Substitutions in a nanobody against a cyanobacterial nucleotidyl transferase domain protein

The target is a polymerase nucleotidyl transferase domain-containing protein from Cyanobacteriota, possibly just one domain of it: MPPSLHKGGHKVHTPHTEQIRSDLVSAAPPSSIRERLAALRPDVLELAHRHGASNLRVYGSIATGLEHESSDLDLLVDLSPEHSLLGVISLRQDLEDLLGCSVDVTEETSLHPLIRDEILGQAVVL

The starting binder is a nanobody (VHH) of 118 residues: QVQLVESGGGLVQAGGSLRLSCAASRSISSIRYIGWYRQAPGKQRELVADIGSTGSAGYADSVKGRFTIARDNAKNTAYLQMNSLKPEDTAVYYCNAILQGFFYVDLWGQGTQVTVSS

Predicted structure:
């Protein structure tokens, strides 16, 4: 399992930036992690594919609905035999840049056996 | 418990070569990734090369075409061949191992100094 390369810190307050998309959306607070993930799902899947990752599933606080503004996005992935550690680190960083939150990328086989079934049972296919 | 011992660092002229070795105390076939990080004074540690259990390797752009990583499972050793060395490659180089399995075990060597003189 590659190590997690967290970039700390989440900003929870967004000032009067009017450059977030939209057109029909008022100058509202920033979208939630869940909303950003839904809106950017095709881009997330494309980034994953480029780095040799597939079968993306979300678990943890985002999957269980217990997320808050500073929550990590916890992803389970399958990695191709041709992947590299540097590629996985790059994927995590690219996803963090795209989604604006900390992302953790984990393989199913890196989950402890005692919790693996629980995690897989809660996981939501992306 | 896996122990990592690095060797092969030293002083070399620009354009020269060095080969770093990282010897593991148990079979490296149980290691998911073995990699080389480097840290120059005042800089953050960066991953420059890694090799996975399948033999697939990754390289940072700054070293592509100059560095080659390899595993020798029979000797429980990974190697970093560094060719066409530049002064900016000067750093302490650390071997890192991430074990296969259920626990995220992240092991580091003590580091070996590489100094490239112009």
């Amino acid at each position: 399992m590659p190590p997690s390369l967290h970039k700390g810190g989440h900003k929870v307050h967004t000032p009067h930036t009017e450059q977030i998309r939209s057109d029909l959306v008022s100058a509202a607070p920033p979208s939630s992690i869940r909303e950003r993930l839904a809106a950017l799902r095709p881009d997330v899947l494309e980034l994953a594919h480029r780095h040799g990752a597939s079968n993306l599933r979300v678990y943890g606080s985002i999957a269980t609905g217990l997320e808050h503004e500073s929550s990590d996005l916890d992803l389970l992935v399958d990695l191709s035999p041709e992947h590299s550690l540097l590629g996985v680190i790059s994927l995590r960083q690219d996803l963090e840049d795209l989604l604006g939150c900390s992302v953790d990328v984990t393989e199913e086989t890196s989950l402890h056996p005692l919790i693996r079934d629980e995690i897989l049972g809660q996981a939501v296919v992306l | 418990q896996v122990q990592l011992v690095e060797s092969g660092g030293g002083l070399v002229q620009a354009g020269g070569s060095l080969r770093l070795s990282c010897a593991a105390s148990r079979s490296i076939s149980s290691i998911r990734y073995i990699g080389w990080y480097r840290q120059a004074p005042g800089k953050q540690r960066e991953l420059v090369a890694d090799i996975g259990s399948t033999g697939s390797a990754g390289y940072a752009d700054s070293v592509k075409g100059r560095f080659t990583i390899a595993r020798d499972n029979a000797k429980n050793t990974a190697y970093l061949q560094m060719n066409s060395l530049k002064p900016e490659d000067t750093a302490v180089y650390y071997c890192n191992a991430i074990l296969q399995g259920f626990f995220y075990v992240d092991l580091w060597g003590q580091g070996t100094q590489v100094t490239v003189s112009s």

The site on the target includes a loop from Leu79 to Ser84, the helical residues Leu85, Leu86, Val88 and Ile89, and a second patch made of Glu107 and Thr109 to Pro113. Numbering is sequential along each chain and follows no antibody scheme. All structures and binding outcomes here come from a structure prediction model, and none is measured.

At the start, the binder's Tyr33, Leu47, Asp50 and Ile98 gather around target Leu85, with Asp50 hydrogen bonding to the backbone of Leu85 and Leu86. Binder Arg32 forms a salt bridge with target Glu107. CDR2 runs along the target loop, while the aromatic residues of CDR3 reach the second patch and the N-terminus. Each step is compared with the template, meaning the best design so far.

Step 1 is Leu99→Ile in CDR3, where the leucine has no lasting contact with the target. The substitution is predicted to be tolerated. Isoleucine makes no contact either, so exchanging these similar side chains probably goes unnoticed at the interface. The template keeps Leu99.

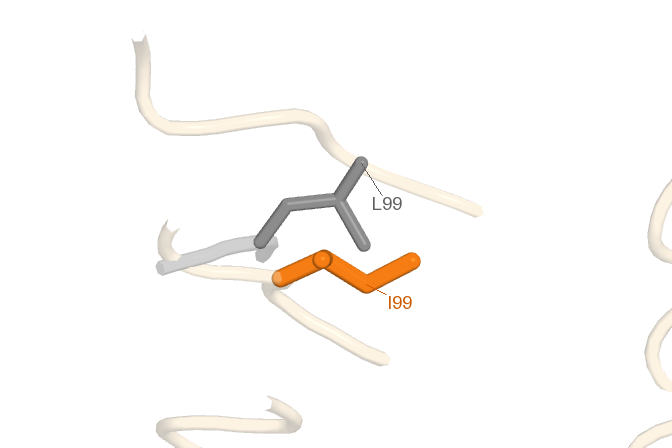
Leu99→Ile, with the old side chain in gray and the new one in orange; target residues, blue in these close-ups, are too distant to be drawn here. In every panel, a dashed line is a polar contact in that particular model; the discussion ignores those that don't recur across predictions.

Step 2 combines Tyr33→Lys in CDR1, Ser56→Phe and Gly58→Asn in CDR2, and Leu99→Gly. Tyr33 hydrogen bonds to target His83 and lies against His83 and Leu85. Ser56 rests on target Glu82 and hydrogen bonds to the backbone of Glu82 and His83. Gly58 grazes target Ser84, and Leu99 has no partner. The predicted effect is strongly negative. The model cannot place the variant with confidence, so there are no new contacts to read. Losing the ring or crowding the target loop could each contribute, but this step cannot separate the causes. None of the substitutions is kept.

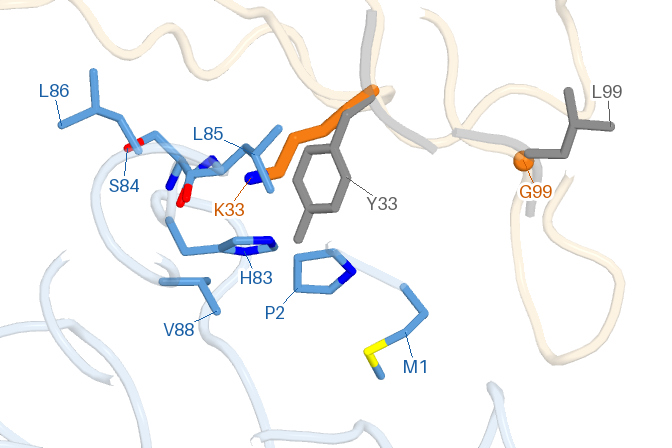
Tyr33→Lys and Leu99→Gly laid onto the template's pose, with target residues including His83, Ser84, Leu85 and Leu86.

Step 3 makes Tyr33→Val alone, replacing the residue that touches both His83 and Leu85 on the target. Predicted affinity decreases sharply, and no reliable binding arrangement emerges. Valine is hydrophobic, but it is short and has no hydroxyl, so it probably cannot cover the same surface or replace the hydrogen bond.

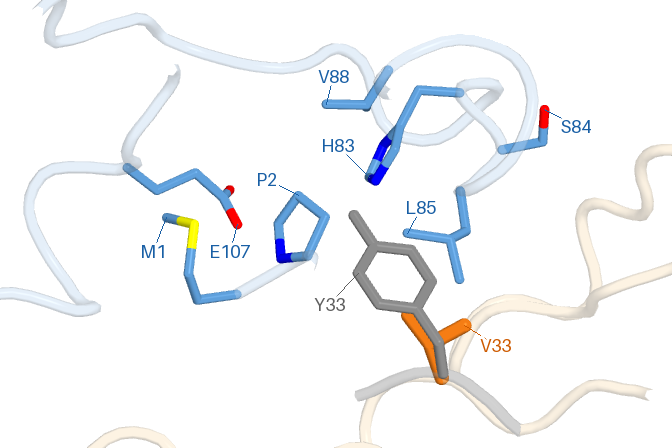
Tyr33→Val laid onto the template's pose, with target residues including His83, Ser84, Leu85 and Val88.

Step 4 tries Tyr33→Asp at the same position beside target His83 and Leu85. This is predicted to be severely damaging, again without a trustworthy pose. Aspartate can accept hydrogen bonds, but it would put a charge near a leucine. Since a small nonpolar residue and a small polar one fare alike, the likely common problem is loss of the tyrosine's reach and broad ring. Tyr33 stays.

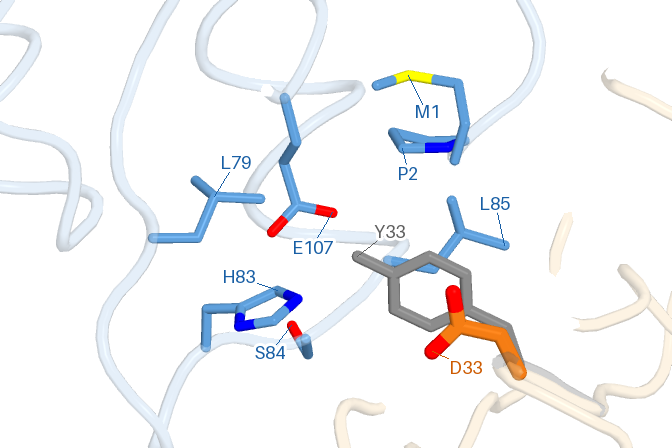
Tyr33→Asp laid onto the template's pose, with target residues including Leu79, His83, Leu85 and Glu107.

In step 5, Gly58→His puts a ring where the binder only brushes target Ser84. The predicted effect is negative and large, and the binder's placement becomes uncertain. A glycine with so little contact may still matter by leaving room for the target to come close, room that histidine would take up.

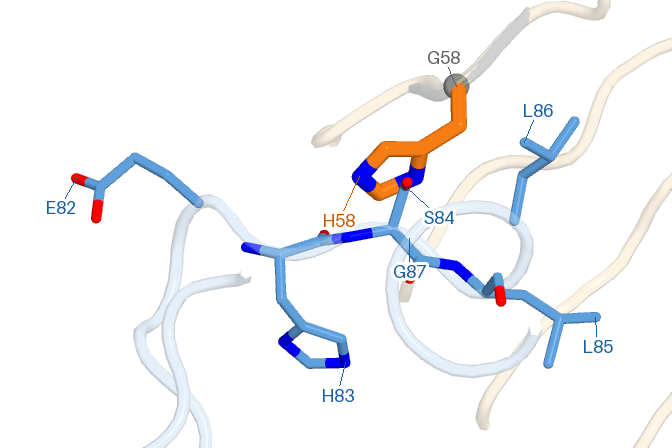
Gly58→His laid onto the template's pose, with target residues Glu82 through Gly87.

Step 6 is Phe103→Leu in CDR3, where the phenyl ring rests against target His112. Predicted affinity is essentially unchanged. The pose shifts and leucine holds no regular contact, which suggests that the interaction with His112 at this position contributes little. The template is unaltered.

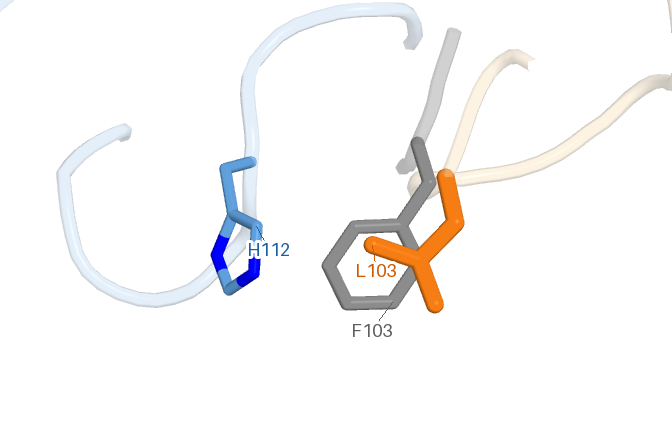
Phe103→Leu, shown with target His112.

Step 7 makes Gly58→Leu, again at the point of light contact with target Ser84. Predicted affinity decreases steeply, and the model finds no convincing fit. Histidine and leucine differ in polarity but both add bulk, so lack of space is a plausible explanation, though a need for glycine's backbone flexibility would also fit. Gly58 stays.

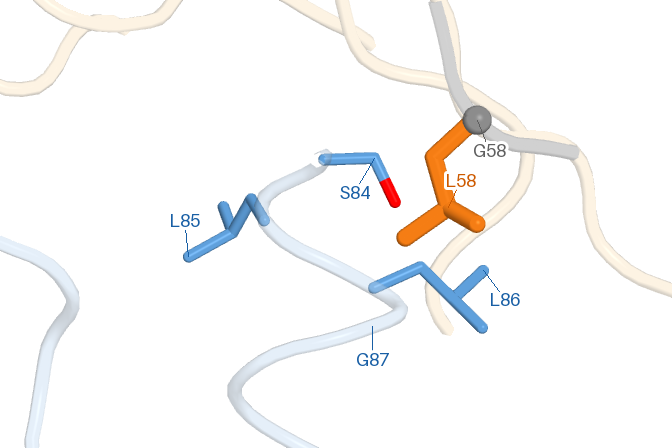
Gly58→Leu laid onto the template's pose, with target Ser84, Leu85, Leu86 and Gly87.

Step 8, Asp106→Val, replaces a CDR3 residue that has no consistent target partner. It is predicted to be damaging. Valine gains no contact, and binder Phe103 loses its hold on target His112. Step 6 lost that same interaction without a penalty, so the contacts do not explain this result. Asp106 is retained.

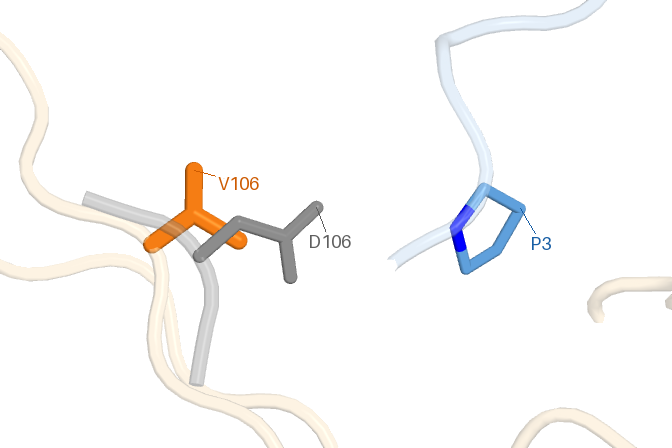
Asp106→Val, shown with target Pro3.

Step 9 is Tyr59→His in CDR2, where the tyrosine just reaches target Leu86. The predicted effect is neutral. The pose moves, but histidine touches Leu86 just as lightly, so either ring appears to serve at this edge of the interface. The template keeps Tyr59.

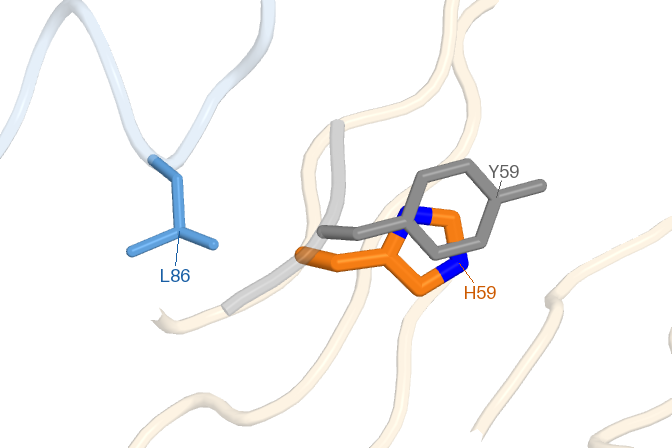
Tyr59→His, shown with target Leu86.

Step 10 makes Gly52→Asn at a CDR2 position with no stable target contact. The substitution is predicted to be advantageous. In a shifted pose, Asn52 hydrogen bonds to the backbone of target Pro81 and His83. Binder Ser56 gives up its bonds to the backbone of Glu82 and His83 and bonds to that of Pro81 instead. Loops often leave backbone groups exposed, and asparagine's amide, which both donates and accepts hydrogen bonds, probably suits those on this loop. The variant becomes the template.

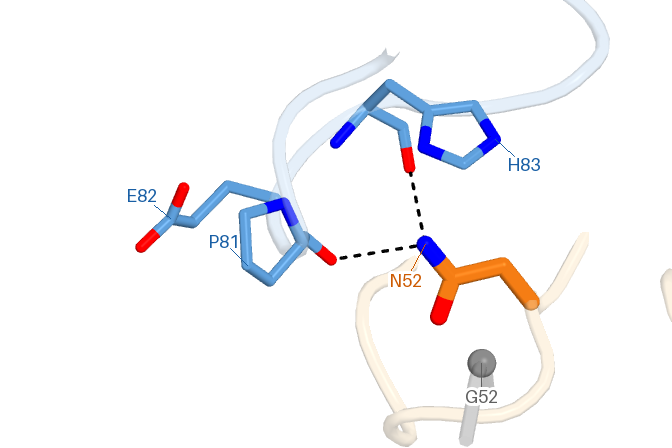
Gly52→Asn, shown with target Pro81, Glu82 and His83.

Step 11 is Tyr104→Gly in CDR3. In the current template, this tyrosine lies against target Pro3. Removing the ring is predicted to be tolerated. Glycine makes no persistent contact, the pose shifts, and binder Phe102 comes away from target Pro113. These peripheral contacts seem to carry little weight, although the variant offers no gain and is not adopted.

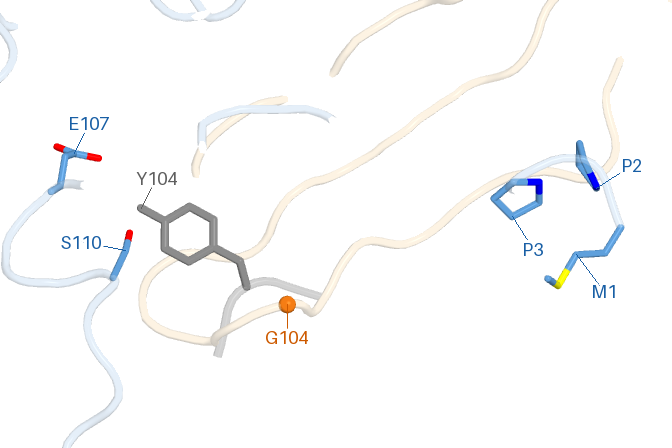
Tyr104→Gly, shown with target Met1, Pro2, Pro3, Glu107 and Ser110.

Step 12, Ser56→Gly, removes a side chain from a residue that now sits against target Glu82 and hydrogen bonds to the backbone of Pro81. Predicted affinity increases. Gly56 only skims Pro81, Glu82 and His83, but the pose shifts and binder Asn52 gains a further hydrogen bond to His83. The smaller, more flexible residue may let CDR2 settle so that the asparagine engages more fully. Gly56 joins the template, though it has not been tested without Asn52.

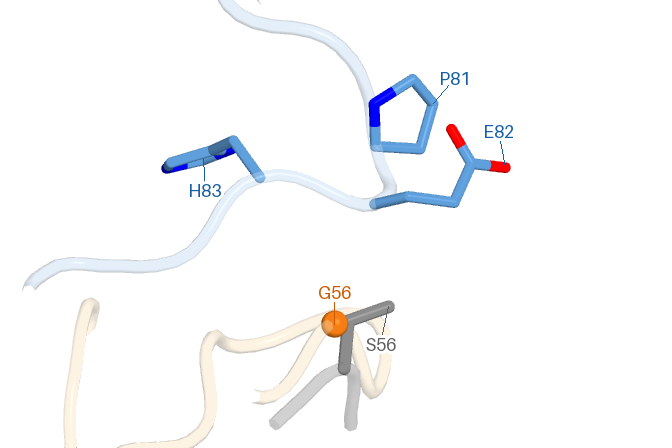
Ser56→Gly, shown with target Pro81, Glu82 and His83.

Step 13 combines Ile34→Met in CDR1, Thr54→Ala in CDR2, and Phe103→Gly and Tyr104→Lys in CDR3. Thr54 hydrogen bonds to the backbone of target Pro81, and Phe103 leans on target His112. Ile34 and, in this template, Tyr104 have no lasting contacts. The predicted effect is positive. Ala54 rests against Pro81, while Met34, Gly103 and Lys104 hold no regular target contact. A methyl group is a reasonable match for a proline ring, but changes in the binder's own loop shapes could matter as much, and no single substitution can be credited. All four are carried forward.

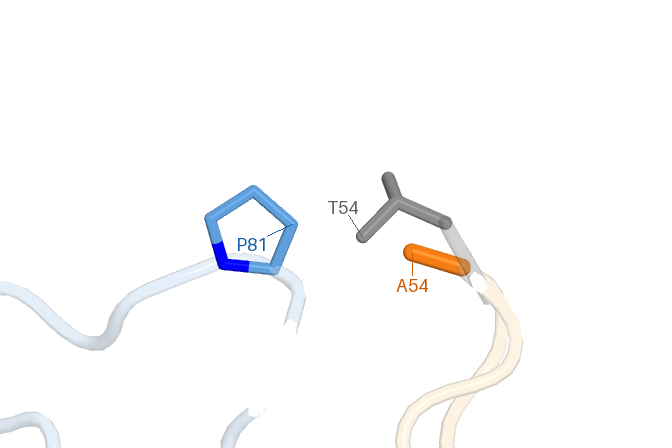
Thr54→Ala, shown with target Pro81.

Step 14 is Gln100→Thr in CDR3, where the glutamine lightly touches target Thr109. Predicted affinity stays about level. The shorter threonine loses that touch, which was probably too marginal to count. The template keeps Gln100.

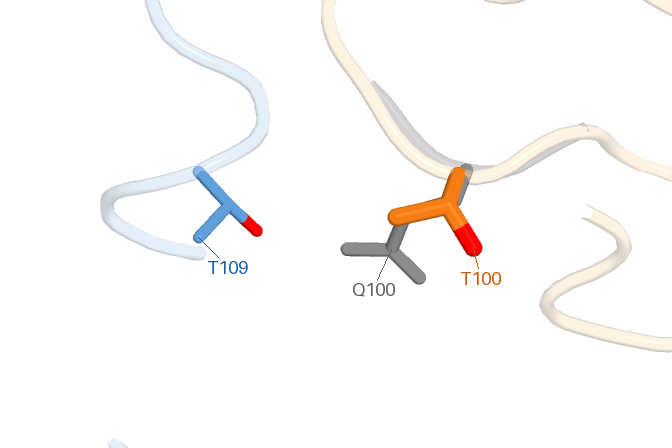
Gln100→Thr, shown with target Thr109.

Step 15 makes Lys104→Leu, replacing a lysine with no settled target partner. The predicted effect is negligible. Leucine finds no partner either, which suggests that the positive charge is not what made step 13 favorable. Lys104 remains.

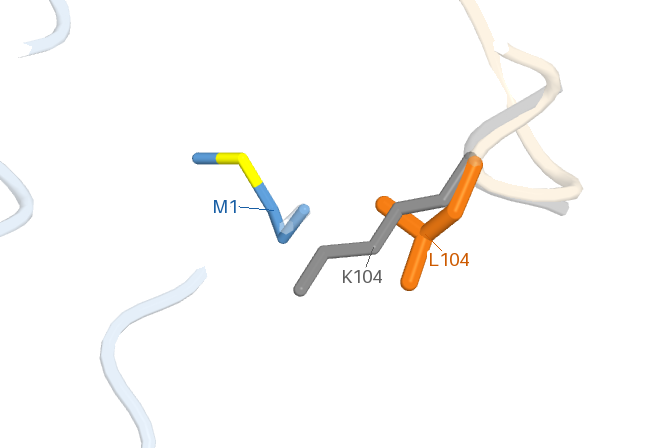
Lys104→Leu, shown with target Met1.

Step 16 is Asp106→Ile, at a position that still has no consistent target contact. It is predicted to be tolerated, and isoleucine also stays out of contact. The chemically similar valine was predicted to be damaging in step 8, so there is no simple rule against branched hydrophobic residues here. The template has changed in between, which may matter, but the contacts give no answer. Asp106 stays.

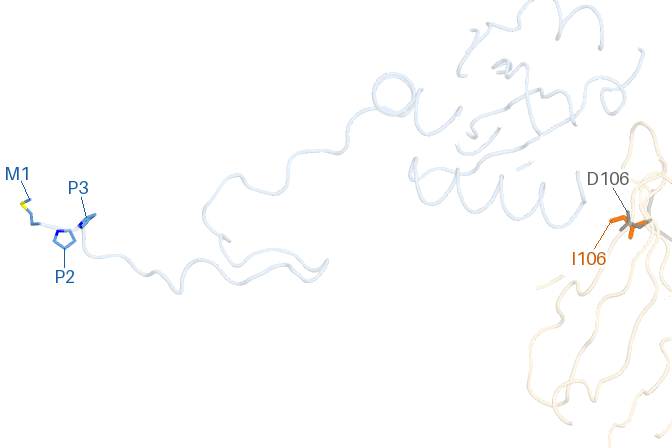
Asp106→Ile, shown with target Met1, Pro2 and Pro3.

The best design overall is the template from step 13, carrying Ile34→Met, Gly52→Asn, Thr54→Ala, Ser56→Gly, Phe103→Gly and Tyr104→Lys. Its interface is modelled with confidence, and its predicted binding is far better than that of the starting design.

Its sequence is: QVQLVESGGGLVQAGGSLRLSCAASRSISSIRYMGWYRQAPGKQRELVADINSAGGAGYADSVKGRFTIARDNAKNTAYLQMNSLKPEDTAVYYCNAILQGFGKVDLWGQGTQVTVSS

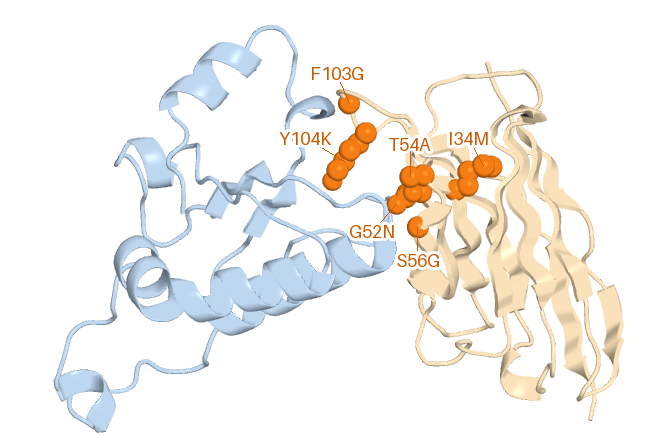
The whole final complex, with the target in pale blue, the binder in pale orange and the side chains that differ from the start as orange spheres.

The predictions favor a binder that surrounds target Leu85 and forms hydrogen bonds along the loop from Pro81 to His83. On the binder, that means a tyrosine at position 33 to span target His83 and Leu85, and an asparagine at 52 to bond with the loop. With that asparagine present, glycine is preferred to serine at 56, and alanine at 54 is compatible with target Pro81.

The final interface also uses the binder's hydrophobic Leu47 and Ile98 against target Leu85, Asp50 on the backbone of Leu85 and Leu86, Arg32 opposite Glu107, and Phe102 across Leu111 to Pro113. These binder positions were never varied, so their importance is inferred from contacts alone.

The predictions argue most strongly against short side chains at binder position 33 and bulky ones at 58, where glycine is best left in place. They show little preference among the residues tried at 59, 99, 100, 103 and 104, and give mixed results for replacing Asp106. In these models, a close, hydrogen-bonded fit to the target loop counts for more than aromatic contacts from binder positions 103 and 104.